The target was a cytochrome c from Pseudomonadota, a member of a family of heme proteins best known for carrying electrons. The binder, a helical minibinder of 94 residues, was modelled against a site made of helices and loops in the target's N-terminal half.

Target sequence: MKKIAIGLVLASMTMVAGCTTTESSRNLNDPSVSGKDLAQQVCSTCHGVDGNSTNPTFPKLASQQSEYIISQLKVFRSHDRSDPAGSQYMWGIARHLTDAQITELATYFNQQKMIPDQVEHANADLVAKGKLIFNNGVPAQNTPACASCHGANGEGNSSFPRIAGQHADYIEKQLGVFKDTDGRPDGAVMKVITYDITPSEVRAVAAYLSVSS

Starting binder: NHKPQEIGQFAFLIGVLKQSGSLDEDAFKQYVKNLKKMVKKYKKERNEGEESEHIKEILQAVLDFIKLIDDTGGDPPPKDLQKKIDKMFNLVHQ

Modelled complex:
């Protein structure tokens, strides 16, 4: 076993040292490139190799519902999803992806373990307020409980995305996109339920979700 | 600070899309224009004395990428483009 492992390492090191090329695994216009290779060589730059992005601009994809990833890549590819930040990064990425590659990408990130963000201890009251909004909604503002669609723990269900563990800044930005624009095609439901939500309530629920697993 | 990291990530994306043949000429010009706007905005708002060496390396790699695109009229030699992509990947890859 040690001799086999040493031989395998030497062969791997020789191949890496002599001919390390990654441009073929980064070719977004090549349908033969696996979704795993694209995830690790392209998507990972923004989303992390395990889908746990460290830049709040880019959503975490770890543990995301595979049907949601599939639908979002397809609407980026068709340009039906046109929110400015999303379209700036994702239209080019999605443009030539095949349905097979999209399915492989969705499976790859769905299988990754989500790691929630940490929140400052000084935000405990904000997290507590956010938990109440998540579980109860804001009935006076016609905002139903987030849990009723996104799952009791925010884990998502099929086309309703996981929102638990997502960056607070990303959640806040998406709620603003739903409220203020038509740039997301599933936005009709989310636009209605976010119509009266306040910036303070958005911050609270985003803070709660960012530390939820 | 996420701004220089994000600028590097966007430059990497533009490089990969160009190398893949995934952008027409007009789309590529628009992406490069947007990248230049991000760089200009960051330079206006930054405090150079507080930038880490890593942030300085990201910014320089992005400027070198932009210079390659400008010097070649948007049609860089594939090998030169790949070197810029690899540099940016190594600096911004998570």

All structures and outcomes here came from a structural model and are plausible predictions that were not checked by experiment.

At the start, the binder's first helix ran across the site, from target N55 and F58, past T45 and Y89, to R26 and L28. Its second helix reached the backbone of target G92, and its fourth lay against target E23, R26, Q41, S44 and T45. Each round made substitutions in the running best and was compared with it.

Round 1 changed H to I at position 2 and F to Q at position 89, and came out behind the starting design in the prediction. Binder H2, in the opening loop, had rested on target N55 and P56, while F89 in the fourth helix had covered target R26 and Q41. The variant could not be placed reliably. Losing an aromatic face against those long side chains may have hurt, but neither substitution was tested alone.

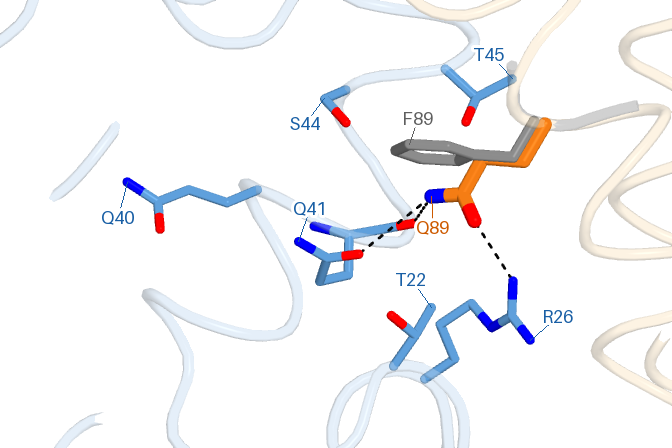
F to Q at position 89 near target R26, Q41 and T45, with the old side chain gray, the new one orange and target residues blue. The close-ups each come from a single predicted structure, whose polar contacts are dashed; a bond that most other predictions lack is treated as absent in the text.

Round 2 combined H to Y at position 2, S to D at position 22 and V to Q at position 92. It fell far behind, with no dependable binding arrangement. Besides altering the contact with target N55 and P56, it put a charge on a binder loop that had skimmed target L28, N29, R95 and H96, and replaced a compact valine on target T45 with a flexible amide. Any of these could have been responsible.

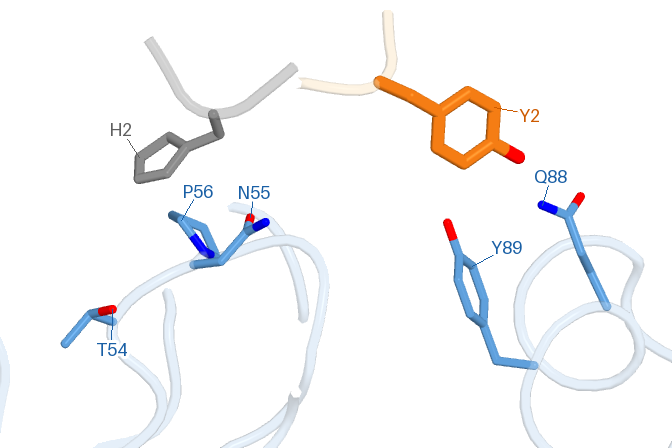
H to Y at position 2, overlaid on the earlier pose, with target T54, N55 and P56.

In round 3, E to Q at position 6, F to L at position 10 and V to K at position 92 left the design far behind. Binder E6 had hydrogen-bonded to target T57 and Y89, F10 had lain against target Q88 and Y89, and V92 had met target T45. The model found no convincing placement, so the effects of removing an acid, shrinking a hydrophobic side chain and adding a positive charge could not be separated.

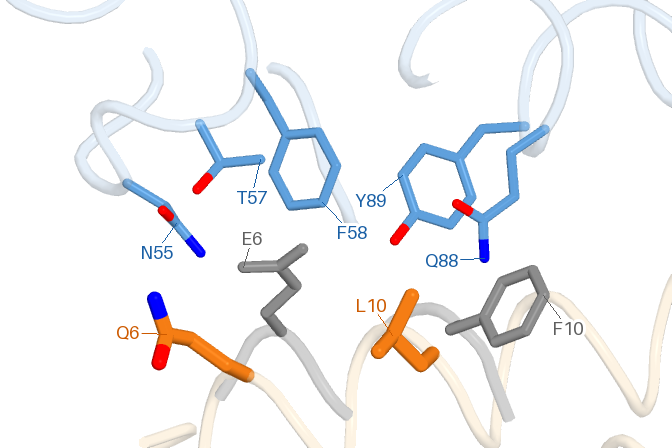
E to Q at position 6 and F to L at position 10 beside target T57, F58, Q88 and Y89.

Round 4 made only F to L at position 10, and the prediction put it far behind. Without the first-helix ring that had leaned on target Q88 and Y89, the binder's position became uncertain. Leucine is smaller and has no flat aromatic face, and in this background it apparently offered too little support.

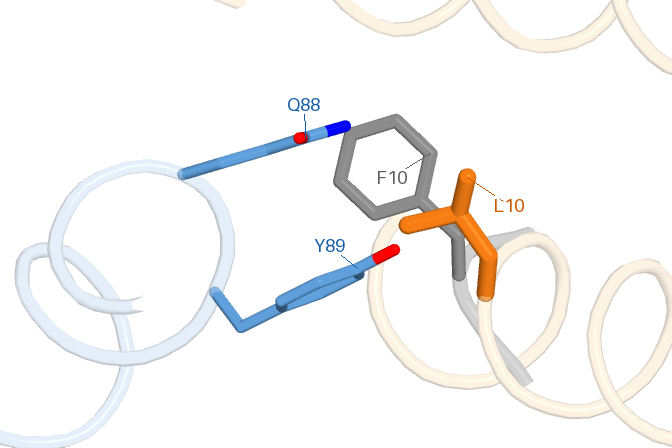
F to L at position 10 next to target Q88 and Y89.

Round 5 made F to L at position 10, Y to R at position 31 and K to Q at position 41, and came out far ahead. Binder L10 kept the contact with target Y89 but not Q88. In the second helix, Y31 had hydrogen-bonded to the backbone of target G92, whereas R31, a long and flexible donor, bonded to that of Q88. Binder position 41 made no lasting contact before or after. Elsewhere, binder H93 settled on target T45, while E6 lost target T57 and Q94 lost its bond to target T54.

Since the leucine alone had been harmful, one or both companions must have changed the balance. Arginine was the likelier, as it engaged the very residue that position 10 had released. All three substitutions entered the running best.

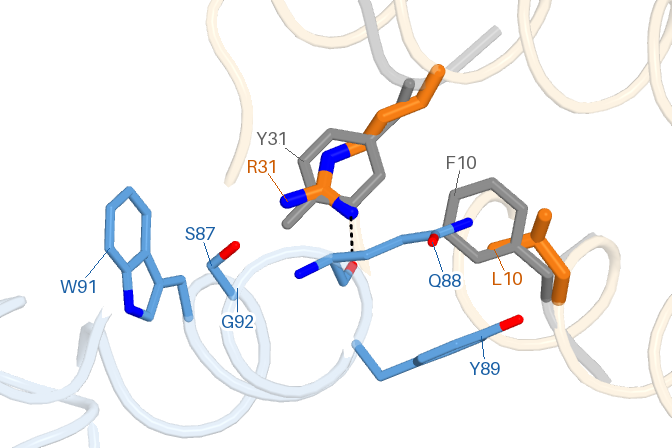
Y to R at position 31 and F to L at position 10 with target Q88, Y89 and G92.

Round 6 tried L to Q at position 13, L to S at position 17 and D to N at position 86. This variant finished far behind and had no trustworthy pose. The two first-helix leucines had covered target Y89, I93 and G92, and D86 in the fourth helix had formed a salt bridge with target R26. Giving up nonpolar packing and a charge pair together probably weakened two parts of the interface.

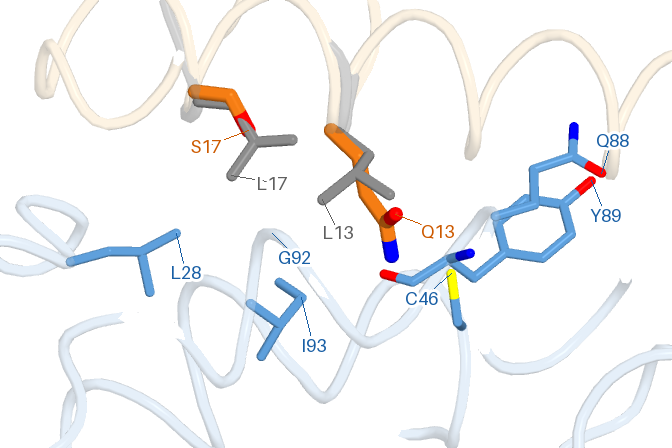
L to Q at position 13 and L to S at position 17, overlaid on the earlier pose, with target L28, Y89, G92 and I93.

With Q to F at position 9 and R to N at position 31, round 7 landed far behind. Binder Q9 had nestled against target T45, C46 and F58, hydrogen-bonding to N55 and the T45 backbone. Phenylalanine cannot make those side-chain bonds, and asparagine may have been too short to reach target Q88 as arginine had. No reliable placement emerged to confirm either idea.

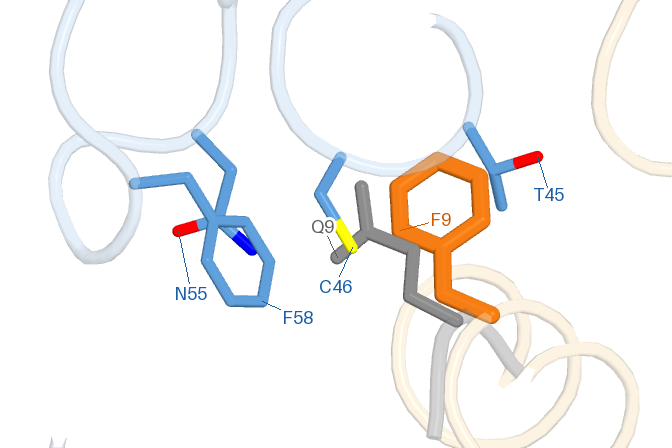
Q to F at position 9 among target T45, C46, N55 and F58.

Round 8 introduced Q to V at position 5, M to V at position 38 and I to V at position 85, and trailed far behind. Binder Q5 had grazed target N55, M38 had grazed target Q88 and Y89, and I85 had rested on target R26. The binder moved to a different pose, where V5 brushed target Q88 and the other two valines had no consistent partner. The longer originals may have supported the interface rim or the binder's own fold.

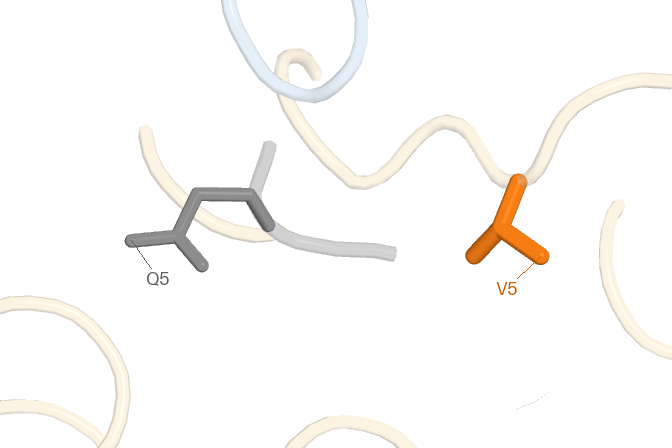
Q to V at position 5, with the old binder overlaid on the new pose and no target residue near enough to draw.

Round 9 changed H to W at position 2, E to H at position 6 and Q to I at position 9. It came out far behind, and its docking was unresolved. These binder residues had lined up along target N55, P56 and F58, with E6 bonding to target Y89 and Q9 to target T45 and N55. Bulkier rings and a nonpolar isoleucine plausibly disrupted that polar network.

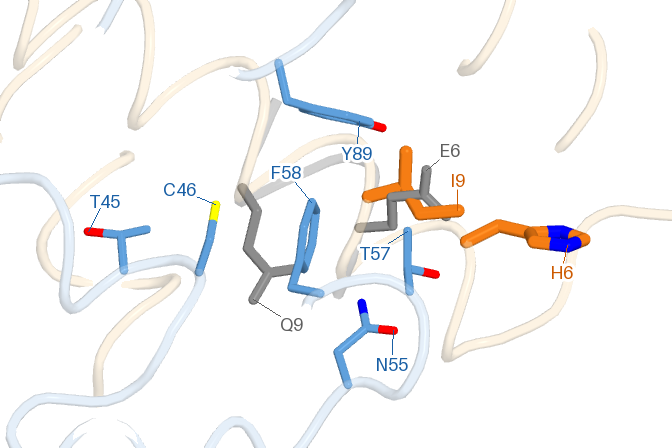
Q to I at position 9 and E to H at position 6, overlaid on the earlier pose, with target T45, N55, F58 and Y89.

E to Y at position 6, S to H at position 22 and F to D at position 89 put round 10 far behind, without a credible pose. Larger side chains replaced the glutamate at target F58 and Y89 and the serine near target R95 and H96. Aspartate at binder position 89 might in principle have paired with target R26, but it lacked the broad surface that phenylalanine had laid over R26 and Q41.

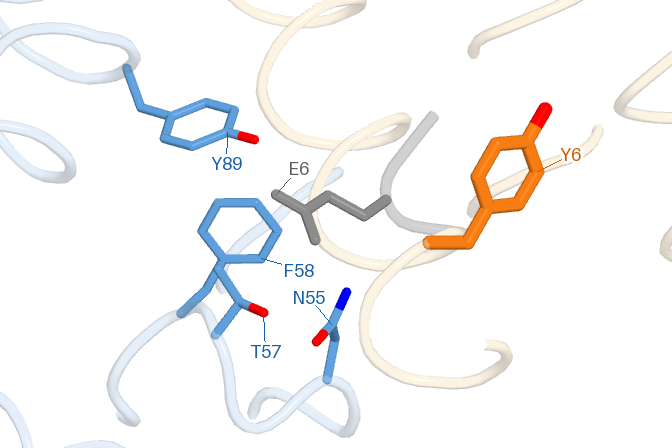
E to Y at position 6, overlaid on the earlier pose, with target N55, T57, F58 and Y89.

Round 11 paired V to I at position 16 with F to T at position 89, and the prediction placed it far behind. Both original residues had touched target R26, with V16 also meeting target L28 and F89 target Q41. The variant had no settled position. Removing the ring was the larger chemical change, although crowding by isoleucine could not be excluded.

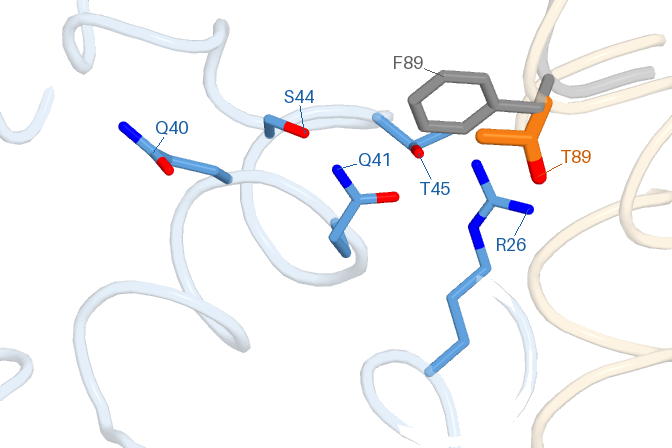
F to T at position 89 beside target R26, Q41 and T45.

Round 12 made E to S at position 6, L to E at position 13 and S to T at position 22, and ended far behind. Binder L13 had sat on target Y89 and I93, a hydrophobic patch where burying a carboxylate should be costly. Serine was probably too short to keep the bond from position 6 to target Y89, while position 22 had made only glancing contacts. The model could not dock this variant with any certainty.

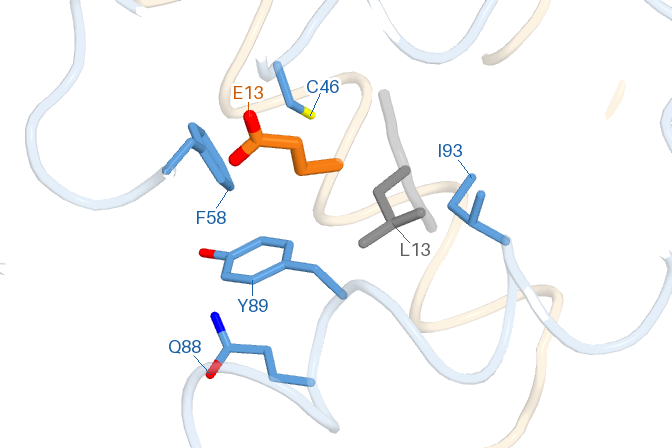
L to E at position 13 near target F58, Y89 and I93.

In round 13, the single substitution L to E at position 17 came out behind. Leucine had pressed against target G92, whereas glutamate only skimmed L28, G92 and I93. Contacts also shifted along the helix: binder E6 left target Y89 for N55 and T57, and binder Q9 lost its bond to target N55. A nonpolar side chain seemed better suited to covering the glycine and its hydrophobic neighbors.

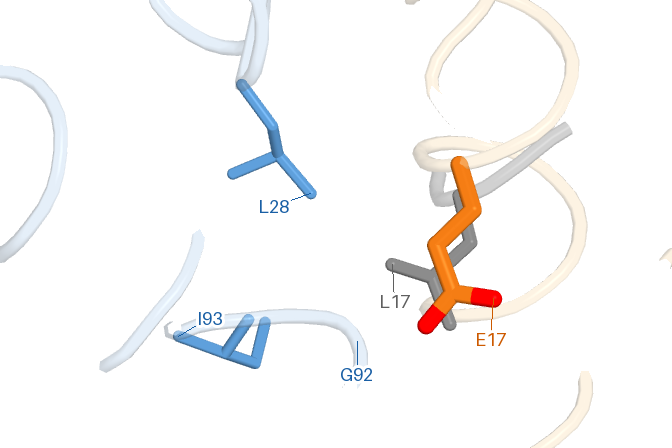
L to E at position 17 with target L28, G92 and I93.

Round 14, with Q to S at position 9 and D to E at position 86, fell behind the running best. The binder adopted another pose, in which S9 met target V189 and V192 and bonded to the V189 backbone, in place of glutamine's contacts around target T45. Binder E86 kept its charge but had no steady partner, so the salt bridge to target R26 was gone. Side-chain length may have mattered at either position.

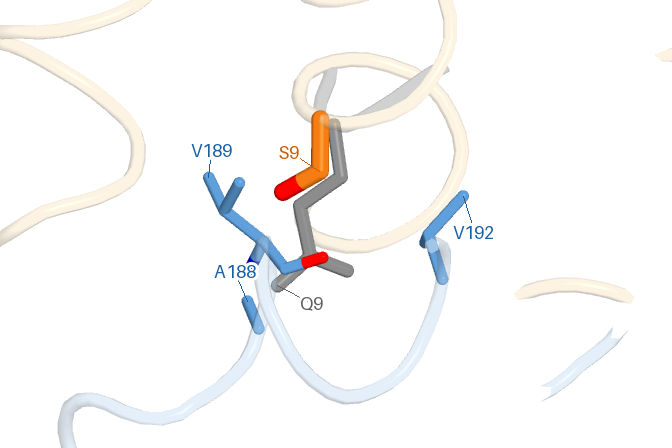
Q to S at position 9, with the old binder overlaid on the new pose, near target A188, V189 and V192.

Round 15 changed only D to Y at position 86, which left the design far behind and without a reliable pose. Aspartate had paired with the positive side chain of target R26. The result suggested that this position needed the charge, could not accommodate a bulky ring, or both.

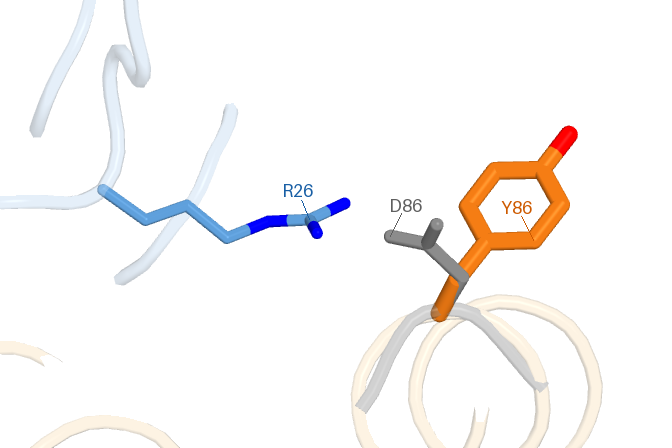
D to Y at position 86, overlaid on the earlier pose, with target R26.

Round 16 changed A to Y at position 27 and S to T at position 52, and came out ahead in the prediction. Alanine in the second helix had made no lasting contact, while tyrosine reached far enough to brush target H79, W91 and R95. Binder loop position 52 stayed off the interface. Binder R31 gained a bond to the target S87 backbone and packing against Q88, and F89 picked up target T45. The tyrosine was the likelier contributor, perhaps by widening the interface, but it was not isolated. Both substitutions were carried forward.

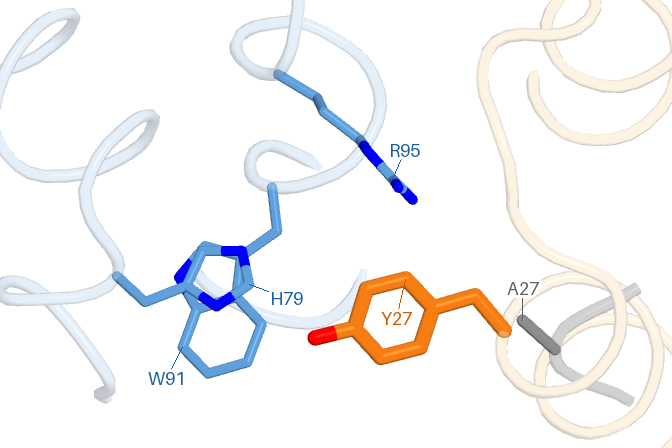
A to Y at position 27 near target H79, W91 and R95.

In round 17, V to H at position 92 moved the design ahead and was kept in the running best. Both side chains, late in the fourth helix, lay against target T45, so the local contact did not explain the gain. Farther away, binder Y27 acquired hydrogen bonds to the backbone of target S87 and Q88, and L10 met target Q88. Binder R31 lost its bond to target S87, and F12 and V16 drew away from target R26. The histidine may have favored a slightly different seating of the binder.

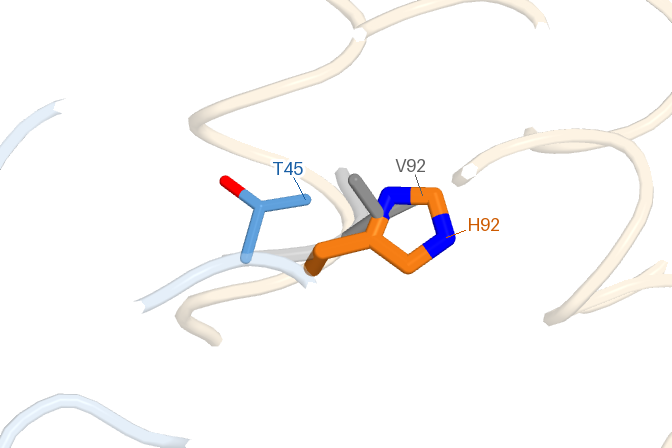
V to H at position 92 against target T45.

Round 18 combined Q to N at position 9, S to T at position 22 and F to Y at position 89, and came out far behind. Binder N9 still touched target C46 and F58 but lacked glutamine's bonds to T45 and N55. Binder T22 now rested on target L28, N29 and H96, and binder Y89 kept target R26 and Q41 while touching T45 and bonding to the Q40 backbone. Among other shifts, binder E6 lost target Y89 and L10 lost target Q88. The added contacts evidently did not compensate, and the shorter amide at position 9 was a plausible but unproven cause.

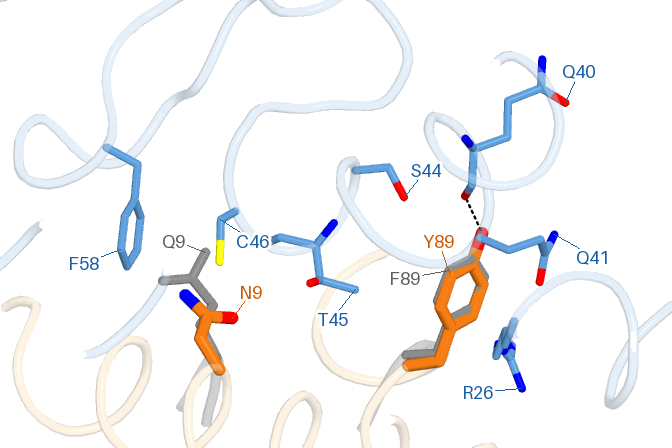
F to Y at position 89 and Q to N at position 9 with target R26, Q40, Q41, T45, C46 and F58.

The best design overall came from round 17 and stood far ahead of the start, with a confidently predicted interface. It carried F to L at position 10, A to Y at position 27, Y to R at position 31, K to Q at position 41, S to T at position 52 and V to H at position 92.

Final binder: NHKPQEIGQLAFLIGVLKQSGSLDEDYFKQRVKNLKKMVKQYKKERNEGEETEHIKEILQAVLDFIKLIDDTGGDPPPKDLQKKIDKMFNLHHQ

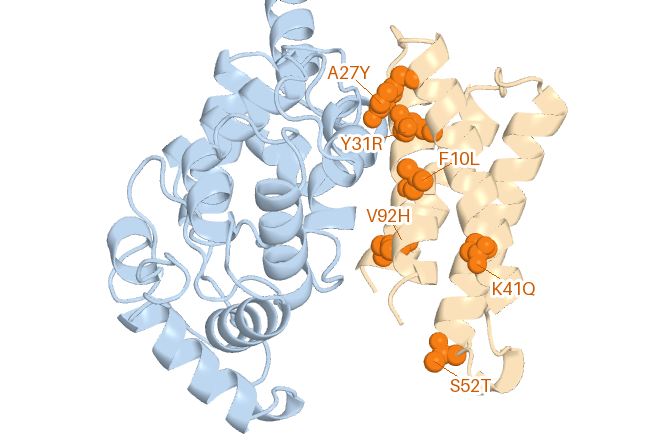
The final complex, with the target pale blue, the binder pale orange and side chains that differ from the start as orange spheres.

Against this target, the predictions favored a first helix with polar anchors around a nonpolar middle. Binder E6 bonded to target T57 and Y89, Q9 to target T45 and N55, and S20 to the backbone of target R26 and L28. Between them, binder L10, F12, L13, V16 and L17 covered target L28, V42, Y89, G92 and I93. On the second helix, long hydrogen-bond donors, Y27 and R31, suited the target stretch from S87 to G92. On the fourth, the favored residues were a short acid at position 86 for target R26, phenylalanine at 89 over target R26 and Q41, and histidine at 92 on target T45.

The clearest things to avoid, from single substitutions, were glutamate at binder position 17, tyrosine at 86, and leucine at 10 without its accompanying changes. Every replacement of binder H2, E6, Q9, L13, S22 or F89 also came out behind, but always in combination, so the predictions supported keeping those residues without showing how much each one contributed.